# Fitting a nanobody to a STAS domain

The surface this nanobody covers is mostly helical. Phenylalanines, alanines and other nonpolar residues lie among serines and glutamines, with a glutamate and an arginine nearby. It belongs to a STAS domain-containing protein from Pseudomonadota. Every structure and binding outcome here is a computed prediction, with no laboratory measurement behind it.

Target sequence: MSQMTVEDANTWHLSGELTFATVSALFAELHQRAQQTWPQTIDLRDVTHTDSAGLALLIELRRQTQNSPLVFRNLPTQMMTLANVHSVQALLI

Starting nanobody: EVQLQESGGGLVQAGGSLRLSCAASGSNLNLIFVGWYRQAPGKQREVVAVIIGRSPPDYVDSVKGRFTISRDNAKNTVYLQMNSLKPEDTAVYYCNVISRRSGGYQEWGKGTLVTVSS

Structure prediction before any mutation:
Amino acid sequence: MSQMTVEDANTWHLSGELTFATVSALFAELHQRAQQTWPQTIDLRDVTHTDSAGLALLIELRRQTQNSPLVFRNLPTQMMTLANVHSVQALLI
Amino acid sequence: EVQLQESGGGLVQAGGSLRLSCAASGSNLNLIFVGWYRQAPGKQREVVAVIIGRSPPDYVDSVKGRFTISRDNAKNTVYLQMNSLKPEDTAVYYCNVISRRSGGYQEWGKGTLVTVSS
Repeated sequence: MSQMTVEDANTWHLSGELTFATVSALFAELHQRAQQTWPQTIDLRDVTHTDSAGLALLIELRRQTQNSPLVFRNLPTQMMTLANVHSVQALLI
Repeated sequence: EVQLQESGGGLVQAGGSLRLSCAASGSNLNLIFVGWYRQAPGKQREVVAVIIGRSPPDYVDSVKGRFTISRDNAKNTVYLQMNSLKPEDTAVYYCNVISRRSGGYQEWGKGTLVTVSS
């Protein structure tokens, strides 16, 4: 189960699972909220579990915001390990 | 507005193959997410395979090596090649897409039934 909340106009907060099972619903919710504008920052401090699909979601969000790239704050250690194994850590920083 | 039409389901013997198609109506839809889901009798709908943006496909463990998701962006069509089918693959299969053009809403197909006999 995953959850997204708006902390303020510049920061959104993700929590729970960022995984294969949750990415479709979460990706849709993020894009629905972003119809007007993306935040500056997405905070991941409360993401408890992630996998390669969760990583792919973050990479795609960065690609979609490359003119003013999203900043990912508090990336879980597991996420950075996955990014390193797949040689994509530069796409998140 | 995006409408999805799945096809390719049917009855097949264990060990056989099927290819599912999901055609999205509209032009230049820019599908940023495509996926196949399935719902077996008496179970909750589960994710089978996804493509997120430009990332490689990802699969649930039970179908890895047997199923392949692909897409044809020119035709706005998503495919699921299913090989080495097993009775436990019996389910209604649903296509799910997210289009940037539609404002990020999920679009779901009506489903196509796959029955794998033993």

Numbering runs sequentially along each chain, without an antibody scheme. At the start, the binder's CDR1 loop rests against target Phe27, while CDR2 and framework valines surround target Phe20. CDR2 also meets the target helix carrying Ala56, and CDR3 follows the one from Ser24 to Gln35. Each variant is built on the current lead, the best design so far, and compared with it.

## Ser55Asn

Binder Ser55, in CDR2, rests against target Ala56. After Ser55Asn, the predicted affinity for the target is higher, and this variant becomes the current lead. Asparagine keeps the packing and adds a hydrogen bond to the Ala56 backbone. Its longer side chain probably brings a donor within reach of a carbonyl that is too distant for serine.

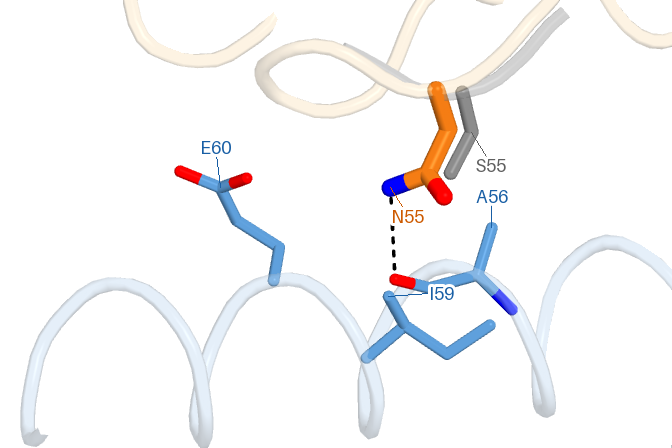
Ser55Asn, with the old side chain gray, the new one orange, and target Ala56, Ile59 and Glu60 blue. Only one of the repeated predictions is pictured each time, with dashes for its possible hydrogen bonds; some don't hold up in repeat predictions, and the text doesn't count them.

## Tyr105Phe

In CDR3, binder Tyr105 lies against target Gln32, and changing it to phenylalanine removes only the hydroxyl. In the prediction, Tyr105Phe seems binding-neutral, so tyrosine stays. The new ring still meets Gln32, which suggests that the hydroxyl adds little.

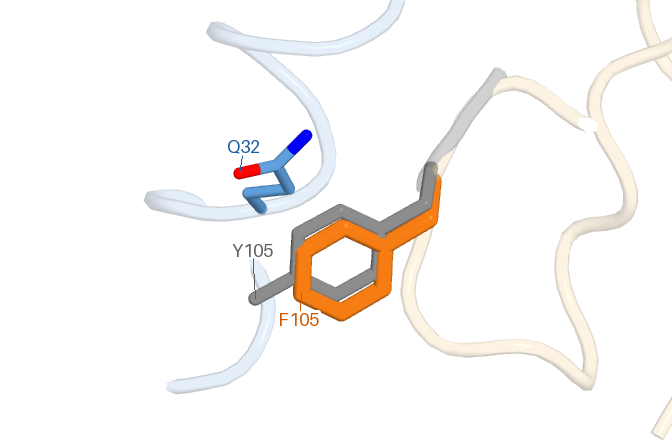
Tyr105Phe beside target Gln32.

## Gly53Tyr

Binder Gly53, in CDR2, only grazes target Glu60. The predicted affinity conferred by Gly53Tyr trails that of the current lead by a wide margin, and glycine is kept. No reliable bound arrangement emerges. Glycine takes little room and allows unusual backbone angles, and the loop may depend on either property.

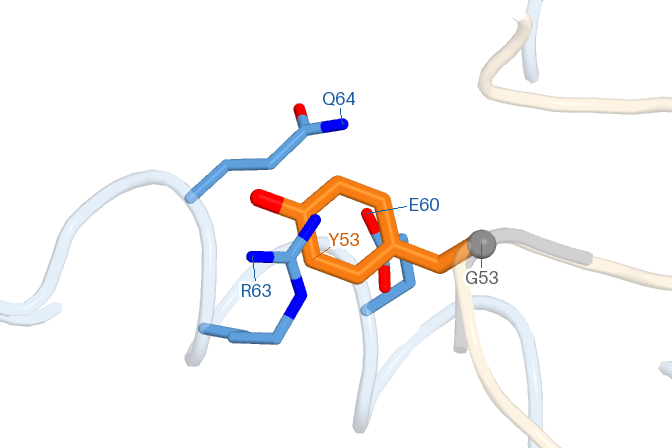
Gly53Tyr overlaid on the earlier design's pose, with target Glu60, Arg63 and Gln64.

## Arg100Tyr

Binder Arg100, in CDR3, sits near target Arg63, bringing two positive charges together. When you put Arg100Tyr into the binder, modelled affinity falls, so arginine remains. Tyrosine removes the like-charge pairing but finds no lasting contact with the target. Arginine's flexible reach, which lets it touch target Gln64 in the starting design, may outweigh the repulsion.

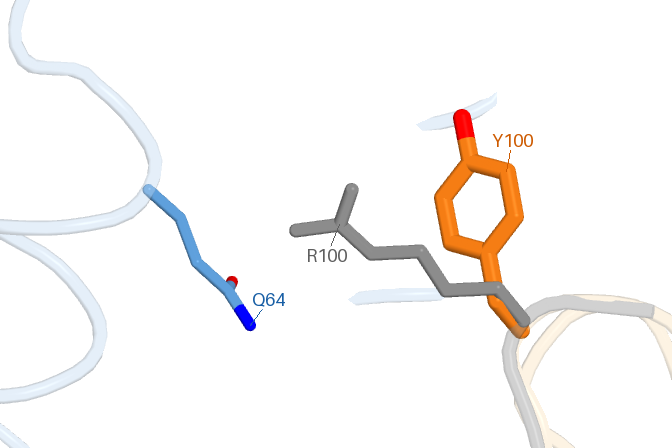
Arg100Tyr with target Gln64.

## Gly103His

The backbone of binder Gly103, in CDR3, forms a hydrogen bond with target Gln35. Predicted affinity for the Gly103His variant stays about the same, and the current lead stands. Histidine packs against Gln35 in place of that bond, while binder Asp58 gains packing with target Ser52 and Ala53. The gains and the loss may roughly cancel.

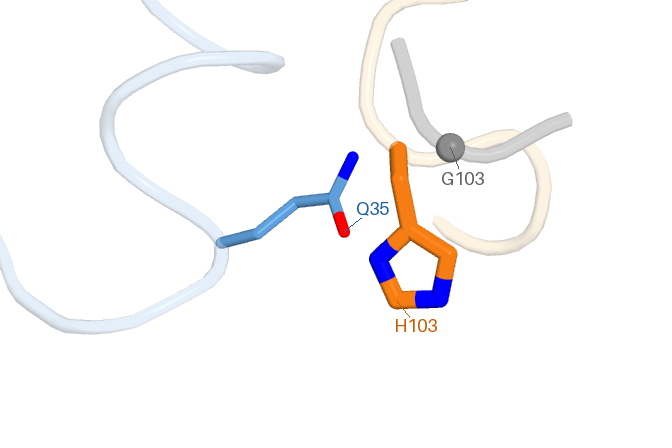
Gly103His beside target Gln35.

## Ile52His

Binder Ile52, in CDR2, nestles among target Val23, Phe27, Ala53, Ala56 and Glu60. After Ile52His, the computed affinity is far lower, and the substitution is dropped. The variant cannot be placed on the target with confidence. This largely nonpolar patch probably suits a branched hydrocarbon better than a flat ring whose nitrogens need hydrogen-bond partners.

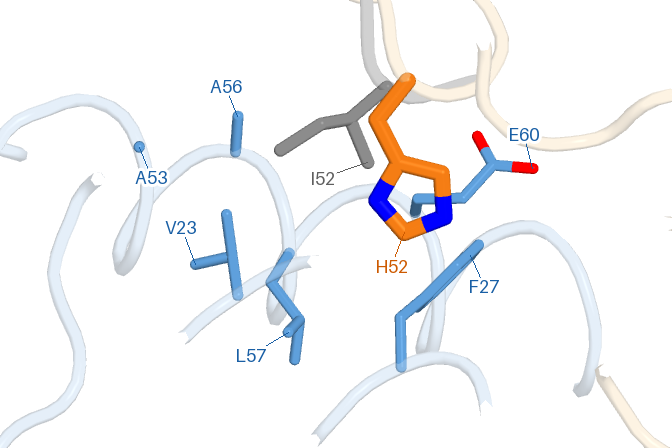
Ile52His overlaid on the earlier design's pose, with target Val23, Phe27, Ala53, Ala56, Leu57 and Glu60.

## Phe33Asn

In CDR1, binder Phe33 presses against target Ser24 and Phe27. Phe33Asn seems to hurt predicted binding severely and is not carried forward. The modelled complex is too uncertain to assign new contacts. A small polar amide probably cannot cover the surface that an aromatic ring buries against Phe27.

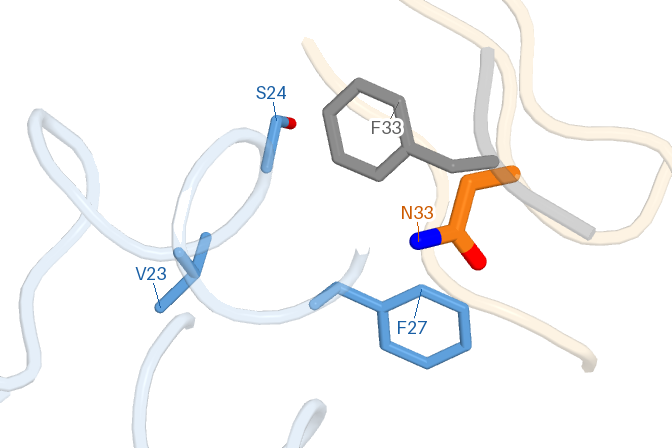
Phe33Asn with target Val23, Ser24 and Phe27.

## Gly53Pro

Proline now replaces binder Gly53, the CDR2 residue at the fringe of target Glu60. The expected affinity with Gly53Pro falls far short of the current lead's, so glycine stays. Again there is no trustworthy pose. Proline restricts the backbone and tyrosine adds bulk, so their shared result suggests a need for glycine's flexibility, its small size, or both.

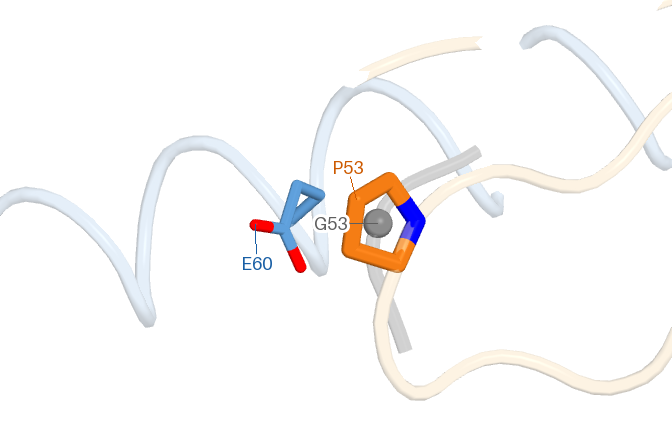
Gly53Pro with target Glu60.

## Asn55Tyr

Binder Asn55 touches target Ala56 and hydrogen-bonds to its backbone. When you introduce Asn55Tyr, predicted affinity falls sharply, and asparagine is retained. Tyrosine lies against target Ile59 and gives up both interactions with Ala56. The ring is probably too large to sit where the amide does, and its new packing appears to be poor compensation.

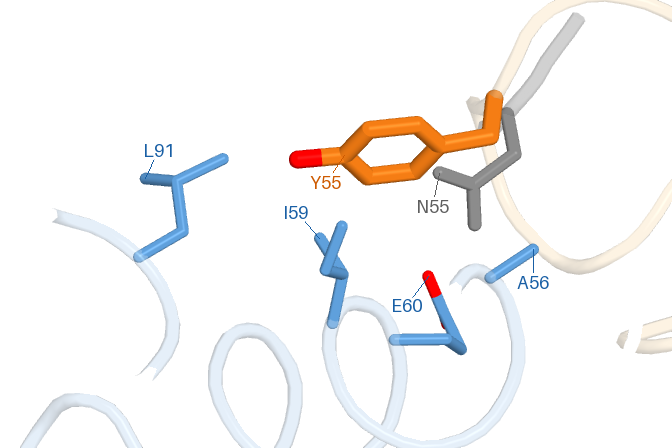
Asn55Tyr with target Ala56, Ile59, Glu60 and Leu91.

## Tyr59Phe

Binder Tyr59, in CDR2, makes only glancing contact with target Phe20. Predicted affinity for the Tyr59Phe variant is essentially unchanged, and the substitution is not adopted. Phenylalanine brushes Phe20 just as lightly, so the hydroxyl appears to have no important role at the interface.

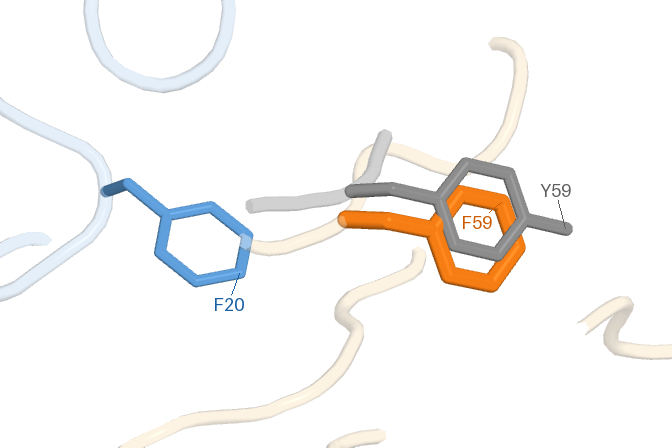
Tyr59Phe with target Phe20.

## Tyr105Ser

Serine at binder position 105 removes the CDR3 ring that leans on target Gln32. After Tyr105Ser, the modelled affinity is about the same, and the current lead is unchanged. Serine makes no consistent target contact. The ring's packing therefore seems to be worth little: a residue can touch the target without doing much to hold it.

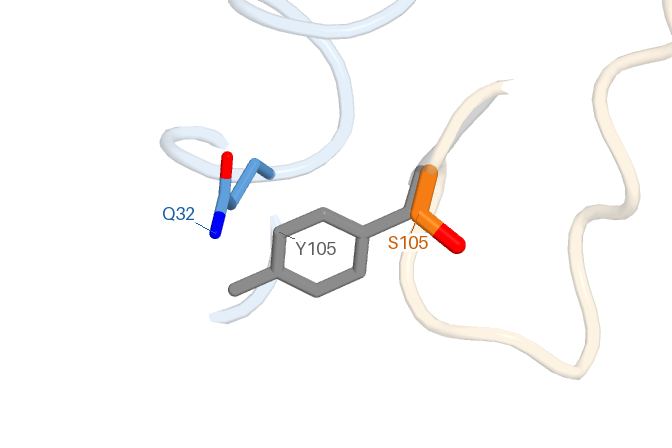
Tyr105Ser with target Gln32.

## Asn55Asp

Aspartate has nearly the shape of binder Asn55, which packs against target Ala56 and bonds to its backbone. By prediction, Asn55Asp seems to hurt binding greatly, so asparagine stays. No dependable pose is found. A charged carboxylate cannot donate a hydrogen bond as an amide does, and it would be poorly placed facing a backbone carbonyl. Repulsion from target Glu60 may add to the cost.

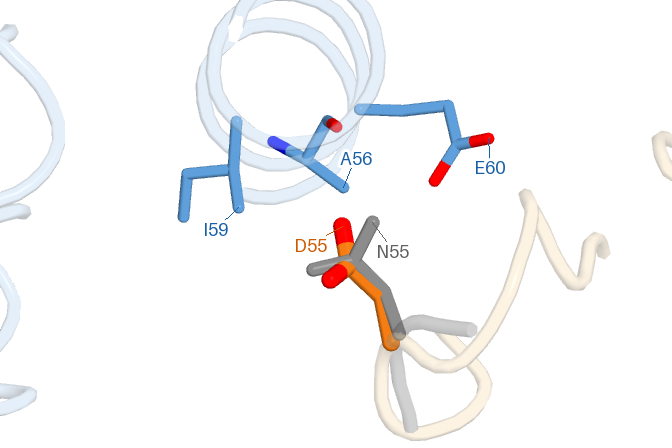
Asn55Asp overlaid on the earlier design's pose, with target Ala56, Ile59 and Glu60.

## Tyr59Lys

Lysine puts a positive charge where binder Tyr59 skims target Phe20. The computed affinity conferred by Tyr59Lys is far below that of the current lead, and the variant is set aside. Lysine has no stable target contact. Elsewhere, binder Arg54 loses its packing with target Arg63, and binder Asn55 loses both interactions with target Ala56. The substitution may disturb how CDR2 sits as a whole.

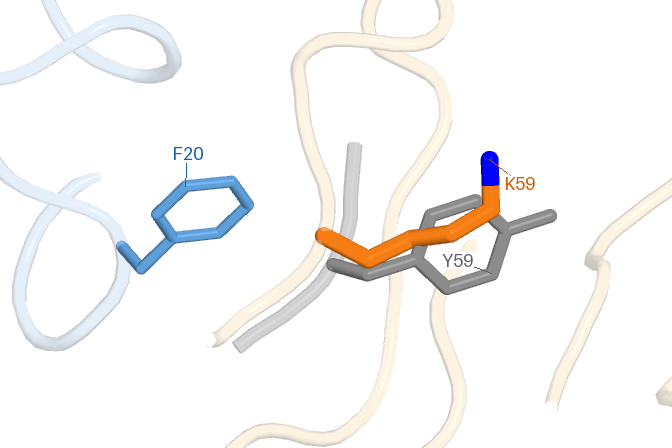
Tyr59Lys with target Phe20.

## Phe33Tyr

Tyrosine adds a hydroxyl to binder Phe33, the CDR1 ring against target Ser24 and Phe27. When you put Phe33Tyr into the binder, predicted affinity rises, making Ser55Asn + Phe33Tyr the current lead.

The ring keeps both partners. However, binder Ile52 loses contact with target Val23, and hydrogen bonds disappear between binder Asp58 and the target Ala53 backbone and between binder Gly103 and target Gln35. These contacts do not explain the gain, though the contrast with asparagine suggests that the position favors an aromatic ring.

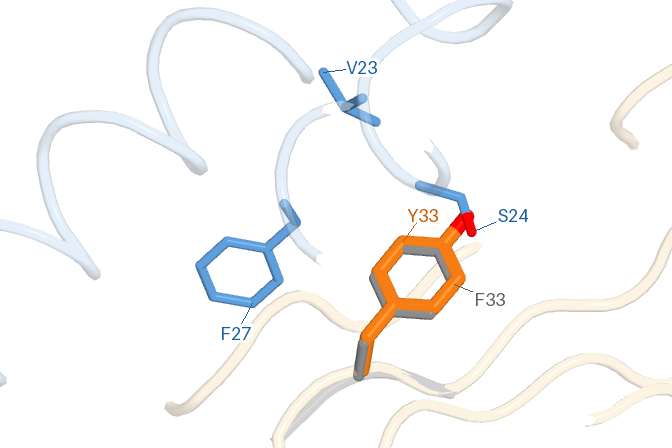
Phe33Tyr with target Val23, Ser24 and Phe27.

## Tyr59Glu

Glutamate brings a negative charge to binder position 59, where tyrosine hardly reaches target Phe20. Predicted affinity for the Tyr59Glu variant goes up, and the substitution joins the current lead. Contact with Phe20 remains marginal, while the backbone of binder Gly103 regains its hydrogen bond to target Gln35. The opposite results for lysine and glutamate, with no change for phenylalanine, suggest that charge matters here, although no direct contact shows why.

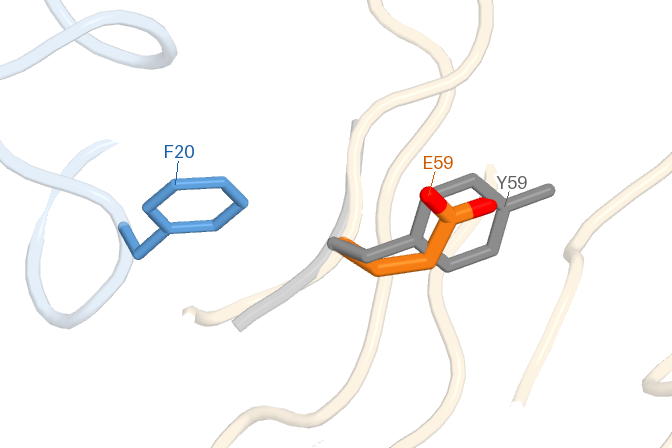
Tyr59Glu with target Phe20.

## Tyr105Phe, revisited

Binder Tyr105 still rests on target Gln32 in the updated lead. After Tyr105Phe, the expected affinity is again about the same, so tyrosine is kept. Phenylalanine preserves the packing, although binder Gly103 loses its bond to target Gln35. Neither that bond nor the hydroxyl appears decisive.

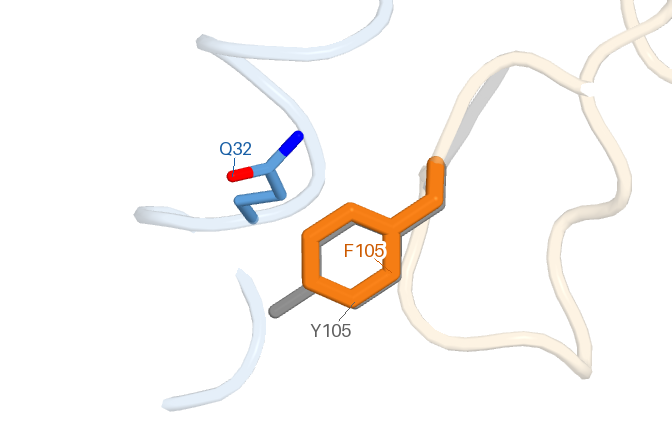
Tyr105Phe next to target Gln32.

## Gly104Tyr

Binder Gly104, in CDR3, hydrogen-bonds through its backbone to target Gln32. Gly104Tyr seems to weaken modelled binding and is left out. Tyrosine reaches target Ala28, but the backbone bond is gone. Binder Gly103 also loses its bond to target Gln35, and binder Tyr105 leaves target Gln32. A bulky side chain probably reshapes this stretch of loop and displaces its neighbors.

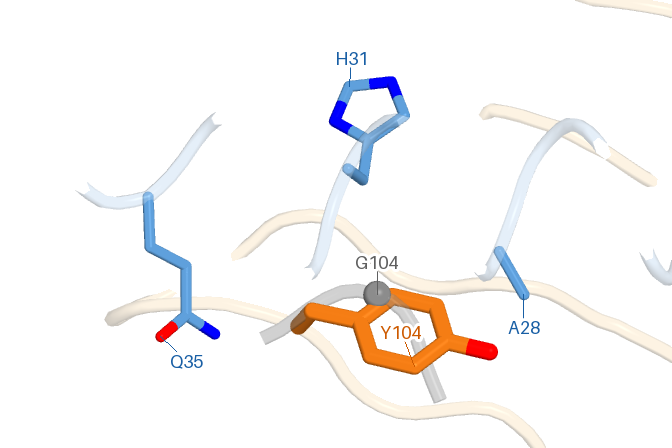
Gly104Tyr with target Ala28, His31 and Gln35.

## Asn55Leu

Leucine is a similarly sized, nonpolar replacement for binder Asn55, which touches target Ala56 and bonds to its backbone. The predicted affinity conferred by Asn55Leu trails that of the current lead, so asparagine remains. Leucine packs against target Ala56 and Ile59, but its side chain cannot hydrogen-bond, and the backbone of binder Arg54 loses a bond to target Glu60. Added nonpolar contact apparently does not replace these polar links.

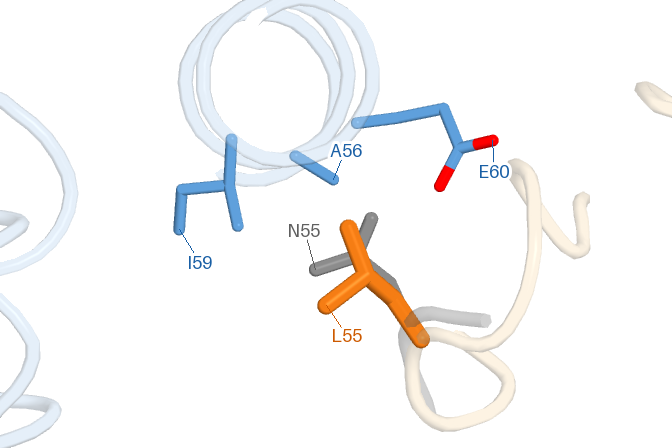
Asn55Leu with target Ala56, Ile59 and Glu60.

## Ile52Asp

In the current lead, binder Ile52 fits against target Val23, Ala53, Ala56 and Glu60. When you introduce Ile52Asp, computed affinity falls steeply, and isoleucine is kept. The variant has no convincing bound pose. Burying a carboxylate on a nonpolar patch beside Glu60 is likely to be costly, which agrees with histidine in pointing to a need for a hydrophobic side chain.

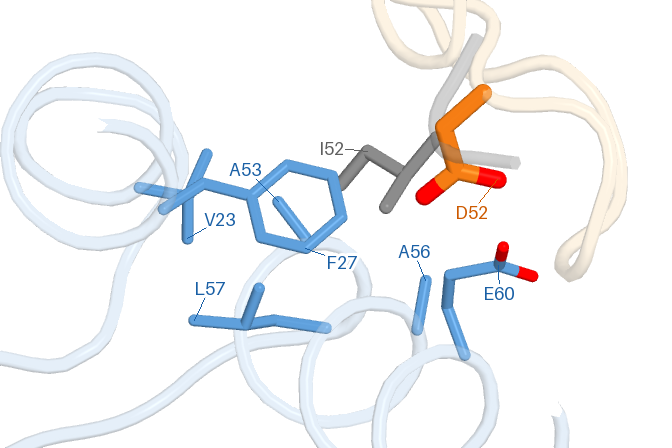
Ile52Asp overlaid on the earlier design's pose, with target Val23, Phe27, Ala53, Ala56, Leu57 and Glu60.

## Phe33Tyr + Ser55Asn + Tyr59Glu

The best design overall carries these three substitutions. Its predicted binding is far better than that of the starting nanobody, and its interface is modelled with confidence.

Final sequence: EVQLQESGGGLVQAGGSLRLSCAASGSNLNLIYVGWYRQAPGKQREVVAVIIGRNPPDEVDSVKGRFTISRDNAKNTVYLQMNSLKPEDTAVYYCNVISRRSGGYQEWGKGTLVTVSS

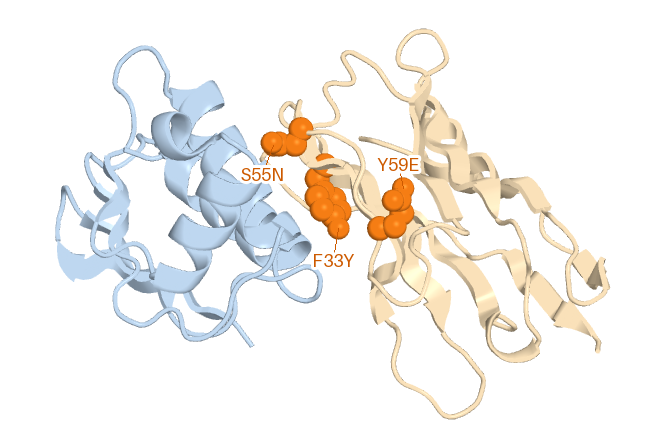
The whole final complex, with the target pale blue, the binder pale orange, and the Phe33Tyr, Ser55Asn and Tyr59Glu side chains as orange spheres.

## What this target wants from a binder

The predictions favor a hydrophobic core with well-placed hydrogen bonds beside it. Binder position 52 suits isoleucine against target Val23, Ala53 and Ala56. Binder position 33 suits an aromatic ring against target Ser24 and Phe27, with tyrosine the best tried. At binder position 55, asparagine's neutral amide bonds to the target Ala56 backbone, and none of serine, leucine, tyrosine or aspartate matches it. Glutamate is favored at binder position 59, for reasons the contacts leave open.

In the final model, binder Val47, Val50, Asp58 and Val60 surround target Phe20, while binder Asn96 and Gln106 hydrogen-bond to target Ser24. These positions are never varied, so their preferences are unknown. Binder positions 103 and 105 tolerate the replacements tried but gain nothing from them.

The predictions also favor keeping the binder's Gly53, Gly104 and Arg100, the last despite its like-charged neighbor. They argue against polar or charged residues at binder position 52, loss of the ring at 33, lysine at 59, and bulky or rigid residues that may bend the loops away from the target's helices.